# Side-chain changes in a minibinder against nucleoside 2-deoxyribosyltransferase

The binder covered a mostly helical surface of nucleoside 2-deoxyribosyltransferase from the Bacillus cereus group. Exposed valine, leucine and methionine side chains lay there among charged residues, beside a loop bearing aromatic rings. All structures and binding effects described here were computed, and none was measured.

Target sequence: MAYENTGAKKIYLASPFFCEEEIERVAFMEKVLREQGFDVFSPREHQFDQYELFSKEWREVVYLNDMKHLMEADMVVAIYDGEGEGSDQGTIFEVGAGIVAGKFVIVFTEKHDGINLMLTDSCHAFLKGRQEALDYDWKNLPTNYWHGGVR

Starting binder, 70 residues: NDKEEKFRQFLIELITDIIELVKIAIKRQKKAREDNKGGDPKLTRKITFAISALEGYLSMLQERLKELGQ

Backbone model:
Amino acid sequence: MAYENTGAKKIYLASPFFCEEEIERVAFMEKVLREQGFDVFSPREHQFDQYELFSKEWREVVYLNDMKHLMEADMVVAIYDGEGEGSDQGTIFEVGAGIVAGKFVIVFTEKHDGINLMLTDSCHAFLKGRQEALDYDWKNLPTNYWHGGVR
Amino acid sequence: NDKEEKFRQFLIELITDIIELVKIAIKRQKKAREDNKGGDPKLTRKITFAISALEGYLSMLQERLKELGQ
């Protein structure tokens, strides 16, 4: 069942953004989602430069602020792809948090033919490649199970 | 000092907001479980687990808030 919402739906966009490849990929998804009219929270756009990088203060604020926006969001869109062949552990944690919080969770990948079973058996929609992300019915949010490999 | 107090107040703000959002999520999950009454028992079990996890998270947030003097 789609969310009932009288305002713009809010998305938590879970993605690594630590290299040029990752930044380009998350920027693509930010654009897709914003062109659909969503209110997108993308962590890379919300930095806390007033705290020393990787200090205990910085780590706690970043964690709490991301969790606040994840809990506030109507849905989670997660980019499965990281640098190289793996996934970002922080992104996968946020997928799990979204599932437990009862969010509609959409997983995007352009680099993988297989996805870990913990995601394929819990998440609601899977988009393989940029054309599928562009073609997805973002208005009605149909479920779209994974049909590729399972790891 | 003034920096430490501003940091503490910001944490209190964030945690208070998250607590409210978690309470809303618990309420929604309890509603969803009630709406599934007589439906798929696997879904009921998944929702029950999610409620338990959210209640644990709520407790942890409340404890952190107490540590901050609230």
């Amino acid at each position: 069942m789609a969310y009932e919402n009288t305002g713009a739906k809010k998305i938590y966009l879970a993605s690594p953004f630590f290299c040029e490849e990752e930044i380009e990929r998350v920027a693509f998804m930010e654009k897709v989602l914003r062109e659909q009219g969503f209110d997108v929270f993308s962590p890379r756009e919300h930095q806390f430069d007033q705290y020393e990088l990787f200090s205990k203060e910085w780590r706690e604020v970043v964690y709490l602020n991301d969790m606040k926006h994840l809990m506030e969001a109507d849905m989670v869109v997660a980019i499965y792809d990281g640098e190289g062949e793996g996934s970002d552990q922080g992104t996968i944690f946020e997928v799990g948090a979204g599932i437990v919080a009862g969010k509609f969770v959409i997983v995007f990948t352009e680099k993988h033919d297989g996805i870990n079973l913990m995601l394929t058996d819990s998440c609601h929609a899977f988009l393989k490649g940029r054309q599928e992300a562009l073609d997805y019915d973002w208005k009605n949010l149909p479920t779209n199970y994974w049909h590729g490999g399972v790891r | 000092n003034d920096k430490e107090e501003k940091f503490r107040q910001f944490l209190i703000e964030l945690i208070t907001d998250i607590i409210e959002l978690v309470k809303i999520a618990i309420k929604r999950q309890k509603k969803a479980r009630e709406d599934n009454k007589g439906g798929d028992p696997k879904l009921t079990r998944k929702i029950t687990f999610a409620i338990s996890a959210l209640e644990g998270y709520l407790s942890m947030l409340q404890e952190r808030l107490k540590e901050l003097g609230q």

Helix 1 of the binder laid F7, F10, L11, L14, I15, D17, I18 and L21 along the target helix spanning E57 to E72. From helix 2, Y57 met target M67, A50 and L54 met target V100, and R64 formed a salt bridge with target E60. Each candidate was made from, and compared with, the best design so far, called the parent. All changes refer to the binder.

## The ends of helix 1 and the face of helix 2

The first candidate combined F7R and Q29Y, at opposite ends of helix 1. F7 had rested against target Y51, E57 and V61, and Q29 had hydrogen-bonded to the backbone of target V100. The candidate ranked better and became the parent. R7 kept the ring's partners and added a salt bridge to target E60, while Y29 bonded to the backbone of both V100 and G102 of the target. Either gain may have helped, despite the loss of the salt bridge from binder D17 to target K68.

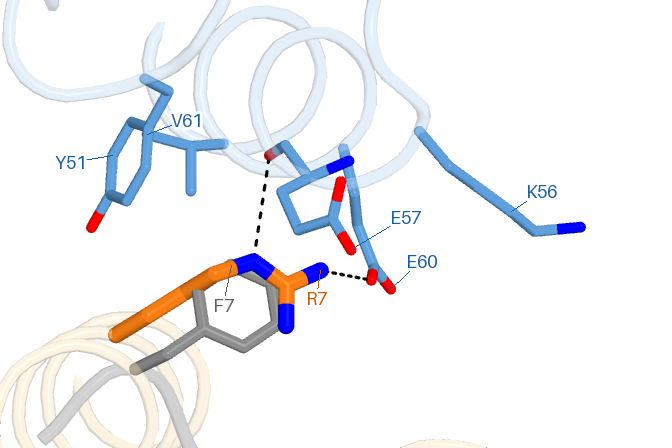
F7R, with the old side chain in gray, the new one in orange, and target Y51, E57, E60 and V61 in blue. The close-ups each come from a single predicted structure, whose polar contacts are dashed; the text follows the consensus of the predictions, so the two can differ.

D17E lengthened an acid lying against target K68, and L54I moved the branch point of a helix 2 side chain that had started out against target V100. The pair was computed to be strongly unfavorable. No reliable complex was predicted, so contacts could not show why such conservative changes cost so much.

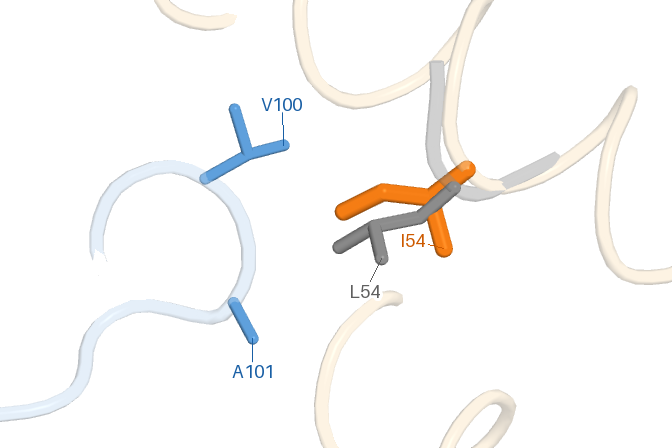
L54I beside target V100 and A101.

On helix 2, L43K placed a charge at a position without lasting target contact, and Y57F removed the hydroxyl from a ring resting on target M67. This candidate ranked better, and both changes were carried forward. F57 still met target M67, and K43 stayed out of the interface. Phenylalanine suits a methionine neighbor and lysine suits solvent, but the unchanged contacts did not explain the gain.

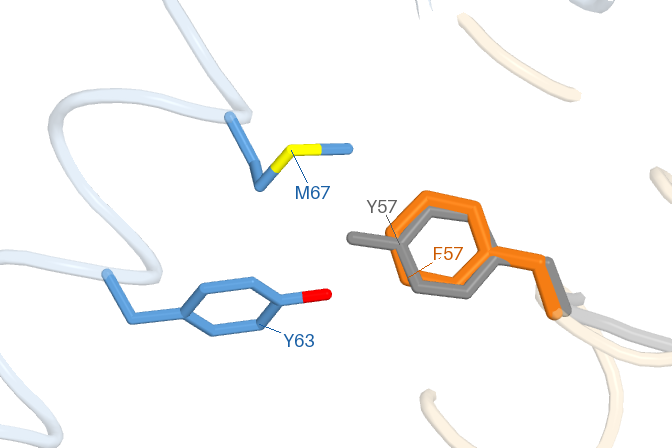
Y57F with target Y63 and M67.

L11V shortened a helix 1 residue in contact with target E60 and V61, while R28K exchanged basic residues at a position with no stable partner. The ranking was essentially unchanged, and the parent was retained. V11 only grazed target E60, V61 and L64, and K28 remained free, suggesting that leucine's full reach was dispensable at position 11.

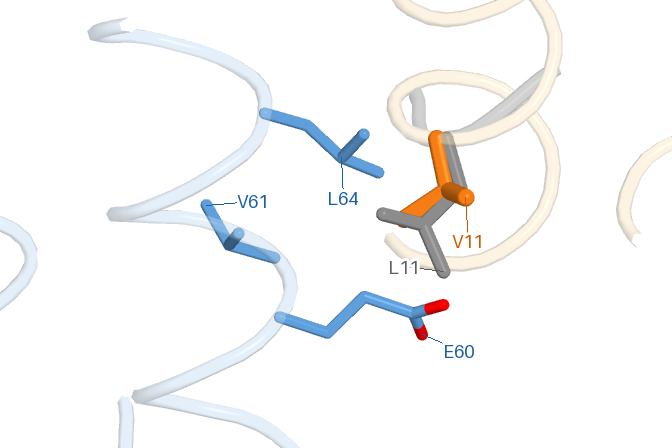
L11V facing target E60, V61 and L64.

K30T altered a helix 1 residue that did not engage the target, and L54E put an acid where leucine had brushed target V100. The result ranked far worse, and the binder could not be placed with confidence. A carboxylate may have been costly in these nonpolar surroundings, although K30T was not tested separately.

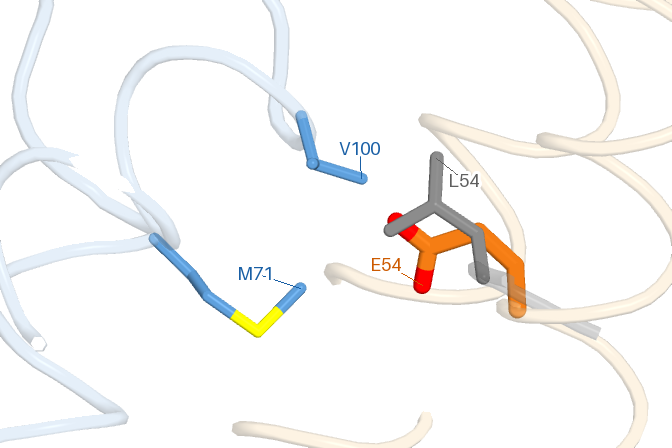
L54E near target M71 and V100.

## The central face of helix 1

L11W introduced a bulky ring where leucine had met target E60 and V61, and L21S put a small polar group where leucine had met target M71 and E72. Together they were computed to be highly unfavorable, leaving no dependable binding mode. Crowding at position 11 and lost nonpolar cover of target M71 were both plausible causes.

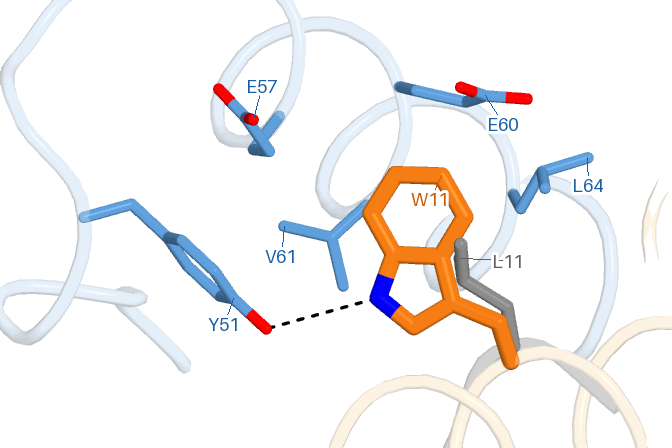
L11W among target Y51, E57, E60, V61 and L64.

Another candidate joined L11W to L14K, V22Y and Y29G. In the parent, L11 had touched target E60 and V61, L14 target L64, N65 and K68, and V22 target M71, while Y29 had bonded to the target backbone. It ranked far worse, with no trustworthy arrangement of the chains. Among several possible liabilities, it brought a positive charge near target K68 and forced large rings into aliphatic positions.

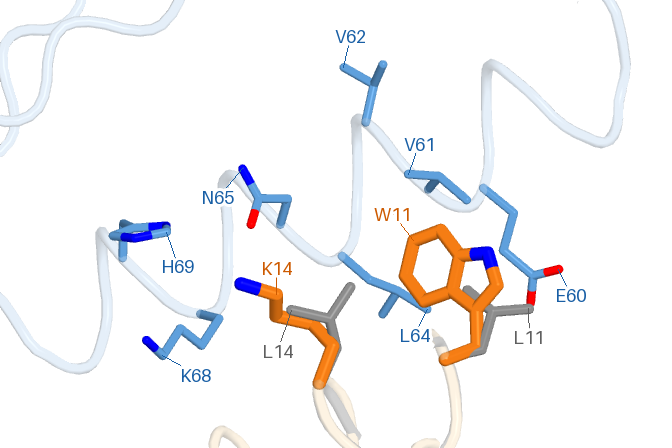
L11W and L14K laid onto the parent's pose, with target E60, V61, L64, N65 and K68.

F10L, L14V, I15R and L21M were made together. F10 had contacted target F48 and V61, L14 and I15 had shared target L64, and L21 had covered target M71 and E72. This set was computed to be strongly unfavorable, and the binder's position became uncertain. Shorter side chains and a charge beside target L64 may have broken up the nonpolar strip, but no single change could be blamed.

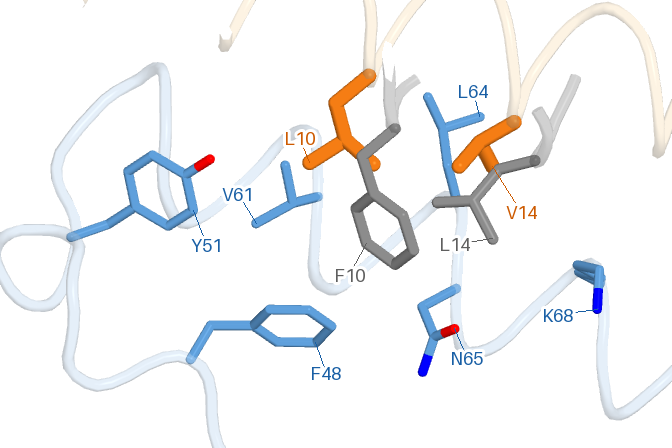
L14V and F10L with target F48, Y51, V61, L64, N65 and K68.

L11F placed a ring at the position facing target E60 and V61, and K43L restored the original leucine away from the interface. The candidate ranked far worse and yielded no credible complex. Because earlier designs had docked with L43, phenylalanine was the likelier cause. Like the tryptophan candidates, it suggested limited room at position 11.

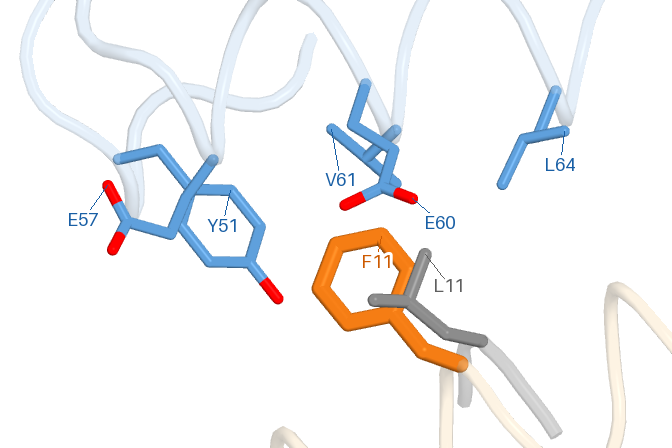
L11F among target Y51, E57, E60, V61 and L64.

## The target's aromatic loop and adjoining helix

R7F, L11V, K23E and R28K were combined on helix 1. R7 had lain against target Y51, E57 and V61 and paired with target E60, L11 had met target E60 and V61, and K23 and R28 had lacked steady partners. The combination ranked better and became the parent. F7 kept the packing without the salt bridge, V11 settled against target E60 and L64, and binder D17 regained its salt bridge to target K68. Since L11V with R28K had been neutral, the gain probably involved R7F, K23E or an interplay among the changes.

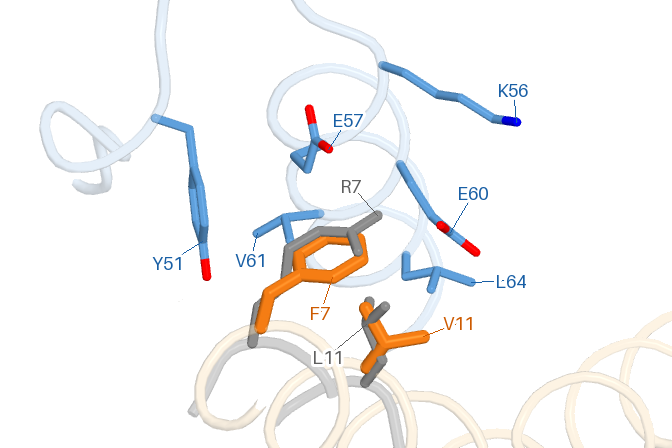
R7F and L11V with target Y51, E57, E60, V61 and L64.

F7L removed the ring lying on target Y51, E57 and V61, and I18A truncated a side chain that had met target L64 and K68. The computed effect was highly unfavorable. L7 no longer reached target V61, A18 made no persistent contact, and binder V11 lost target E60. Thinner packing at both sites probably accounted for the decline.

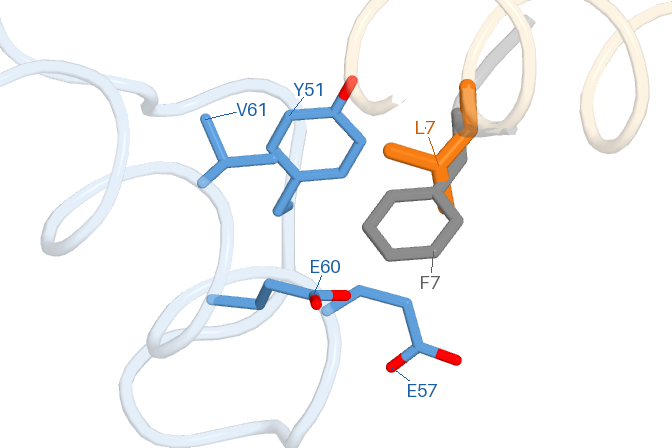
F7L beside target Y51, E57, E60 and V61.

The next candidate carried F10I, L14Y, Y29L and F57G. F10 had touched target F48 and V61, L14 target L64 and N65, and F57 target M67, while Y29 had bonded to the backbone of target V100 and G102. It ranked far worse. Y14 spread over target V61, L64, N65 and K68 and hydrogen-bonded to N65, but I10 only skimmed target Y51, L29 lost the backbone bonds, and G57 had no stable contact. Binder I15 and I18 also left target L64, so the losses apparently outweighed anything the tyrosine added.

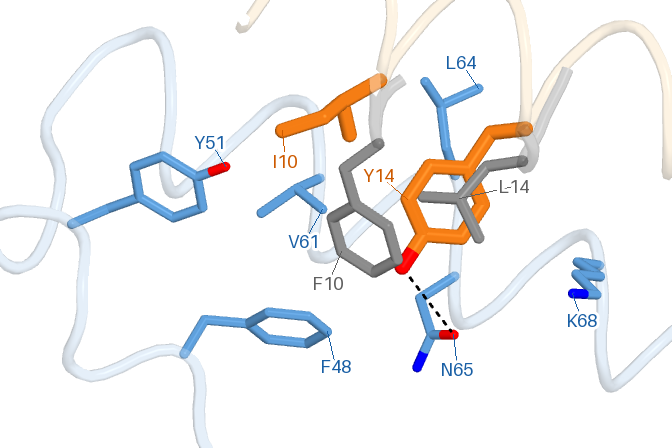
L14Y and F10I with target F48, Y51, V61, L64, N65 and K68.

## The charged rim

F7R was tried again, now with D17Y, A53M and R64K. F7 had rested on target Y51, E57 and V61, A53 had grazed target V100, and D17 and R64 had formed salt bridges with target K68 and E60, respectively. The set was computed to be strongly unfavorable. R7 paired with target E60, Y17 hydrogen-bonded to target E72, and M53 lay against target V100, but both earlier salt bridges were gone and K64 scarcely reached target E60. The new contacts may have been poor substitutes, and F7R, once part of a favorable candidate, could not be singled out.

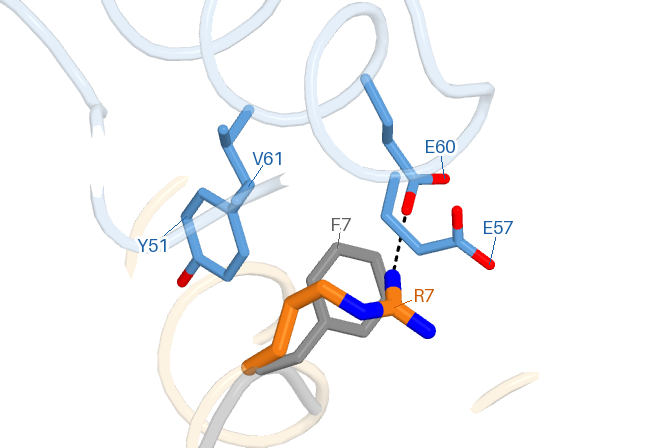
F7R with target Y51, E57, E60 and V61.

## The patch around target L64

I18V shortened the side chain touching target L64 and K68, while A50V enlarged a helix 2 residue in marginal contact with target V100. This candidate ranked far worse. V18 kept target K68 but lost L64, V50 gained no firmer contact, and binder Y29 lost its bond to target V100. Together with the I18A candidate, this suggested that position 18 needed isoleucine's reach, although neither shortening was tested alone.

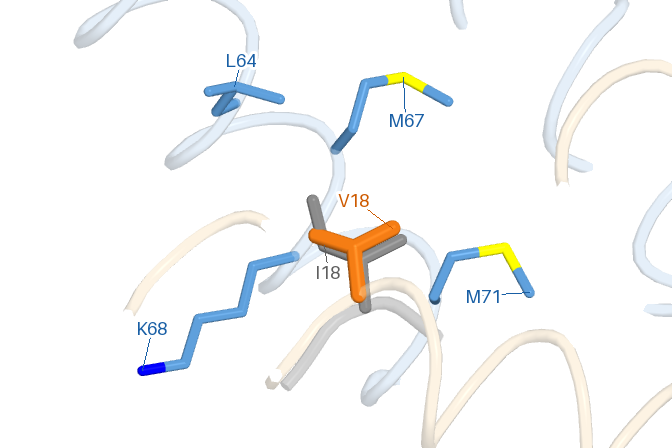
I18V among target L64, M67, K68 and M71.

L14N put an amide where leucine had met target L64 and N65, and L21A trimmed the residue covering target M71 and E72. The pair ranked worse. N14 made only glancing contacts, A21 kept target M71 alone, and binder D17 came close to the like charge of target E72. Reduced nonpolar burial, perhaps with some repulsion, was the likely reason.

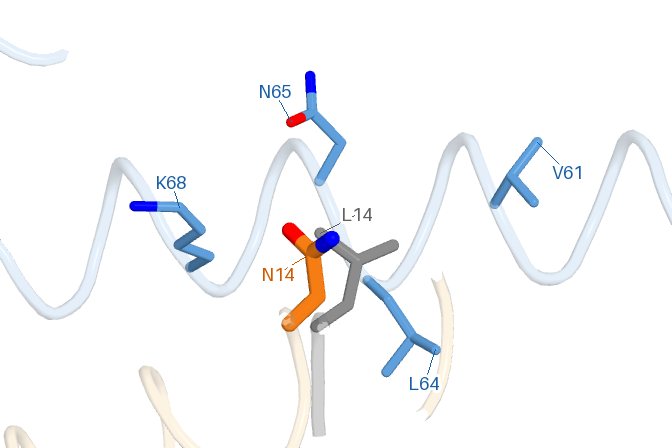
L14N facing target V61, L64, N65 and K68.

F10M replaced the ring against target F48 and V61 with a flexible chain, and I15V shortened a residue touching target L64. The computed effect was about neutral, and the parent was kept. M10 preserved the ring's contacts and also reached target Y51, while V15 still met target L64. Both replacements seemed to supply enough nonpolar surface.

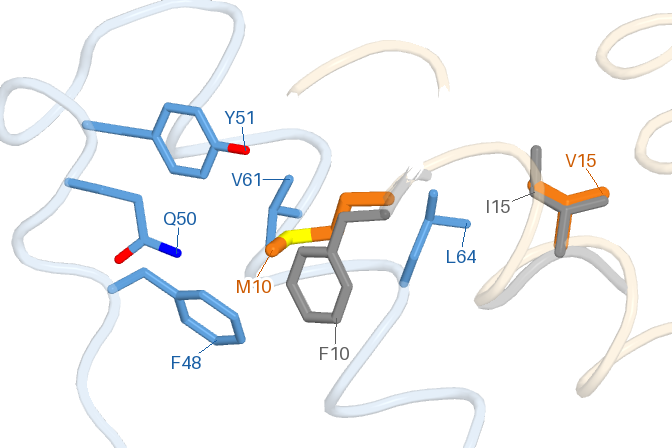
F10M and I15V with target F48, Y51, V61 and L64.

K3S removed a charge that had no steady target partner, and I15L rearranged the side chain lying on target L64. The candidate ranked about level with the parent and was not adopted. S3 stayed free and L15 kept target L64, again suggesting that position 15 tolerated different aliphatic shapes.

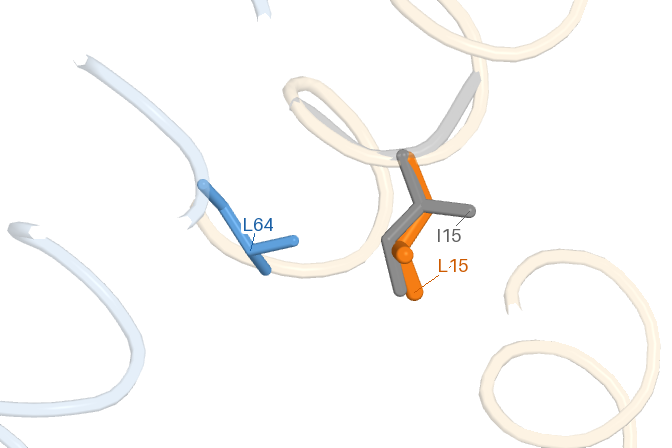
I15L beside target L64.

## The interface as a whole

The best design was the candidate that introduced R7F, L11V, K23E and R28K. It differed from the start by L11V, K23E, R28K, Q29Y, L43K and Y57F, position 7 having returned to phenylalanine. It ranked far better than the starting binder, and its interface was predicted with confidence.

Final sequence: NDKEEKFRQFVIELITDIIELVEIAIKKYKKAREDNKGGDPKKTRKITFAISALEGFLSMLQERLKELGQ

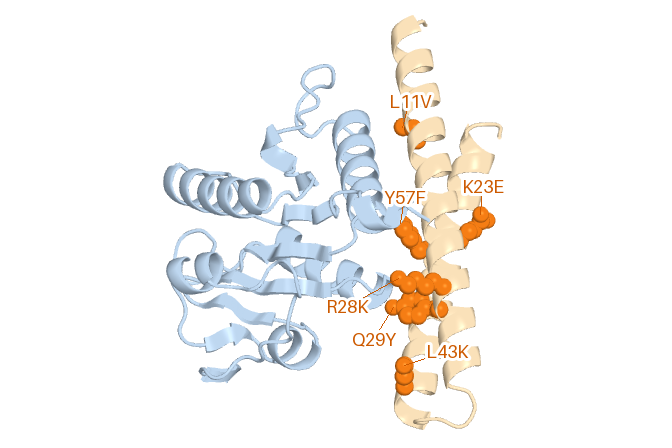
The final complex, with the target in pale blue, the binder in pale orange, and side chains that differ from the start as orange spheres.

The predictions favored a continuous nonpolar strip on binder helix 1, although changes always came in groups and individual preferences remained inferences. The strip began with phenylalanine at position 7, where arginine was also workable, and phenylalanine or methionine at 10, covering target F48, Y51 and V61. It continued with valine or leucine at 11, leucine at 14, an aliphatic residue at 15 and isoleucine at 18 around target L64, and ended with L21 and V22 on target M71.

Around this strip, the favored binder placed F57 on target M67, bonded Y29 to the backbone of target V100 and G102, and paired D17 and R64 with target K68 and E60. The predictions disfavored candidates with rings at binder position 11, shortened side chains at 14, 18 or 21, or charges at 14, 15 or 54, as well as those that replaced D17, L54 or R64.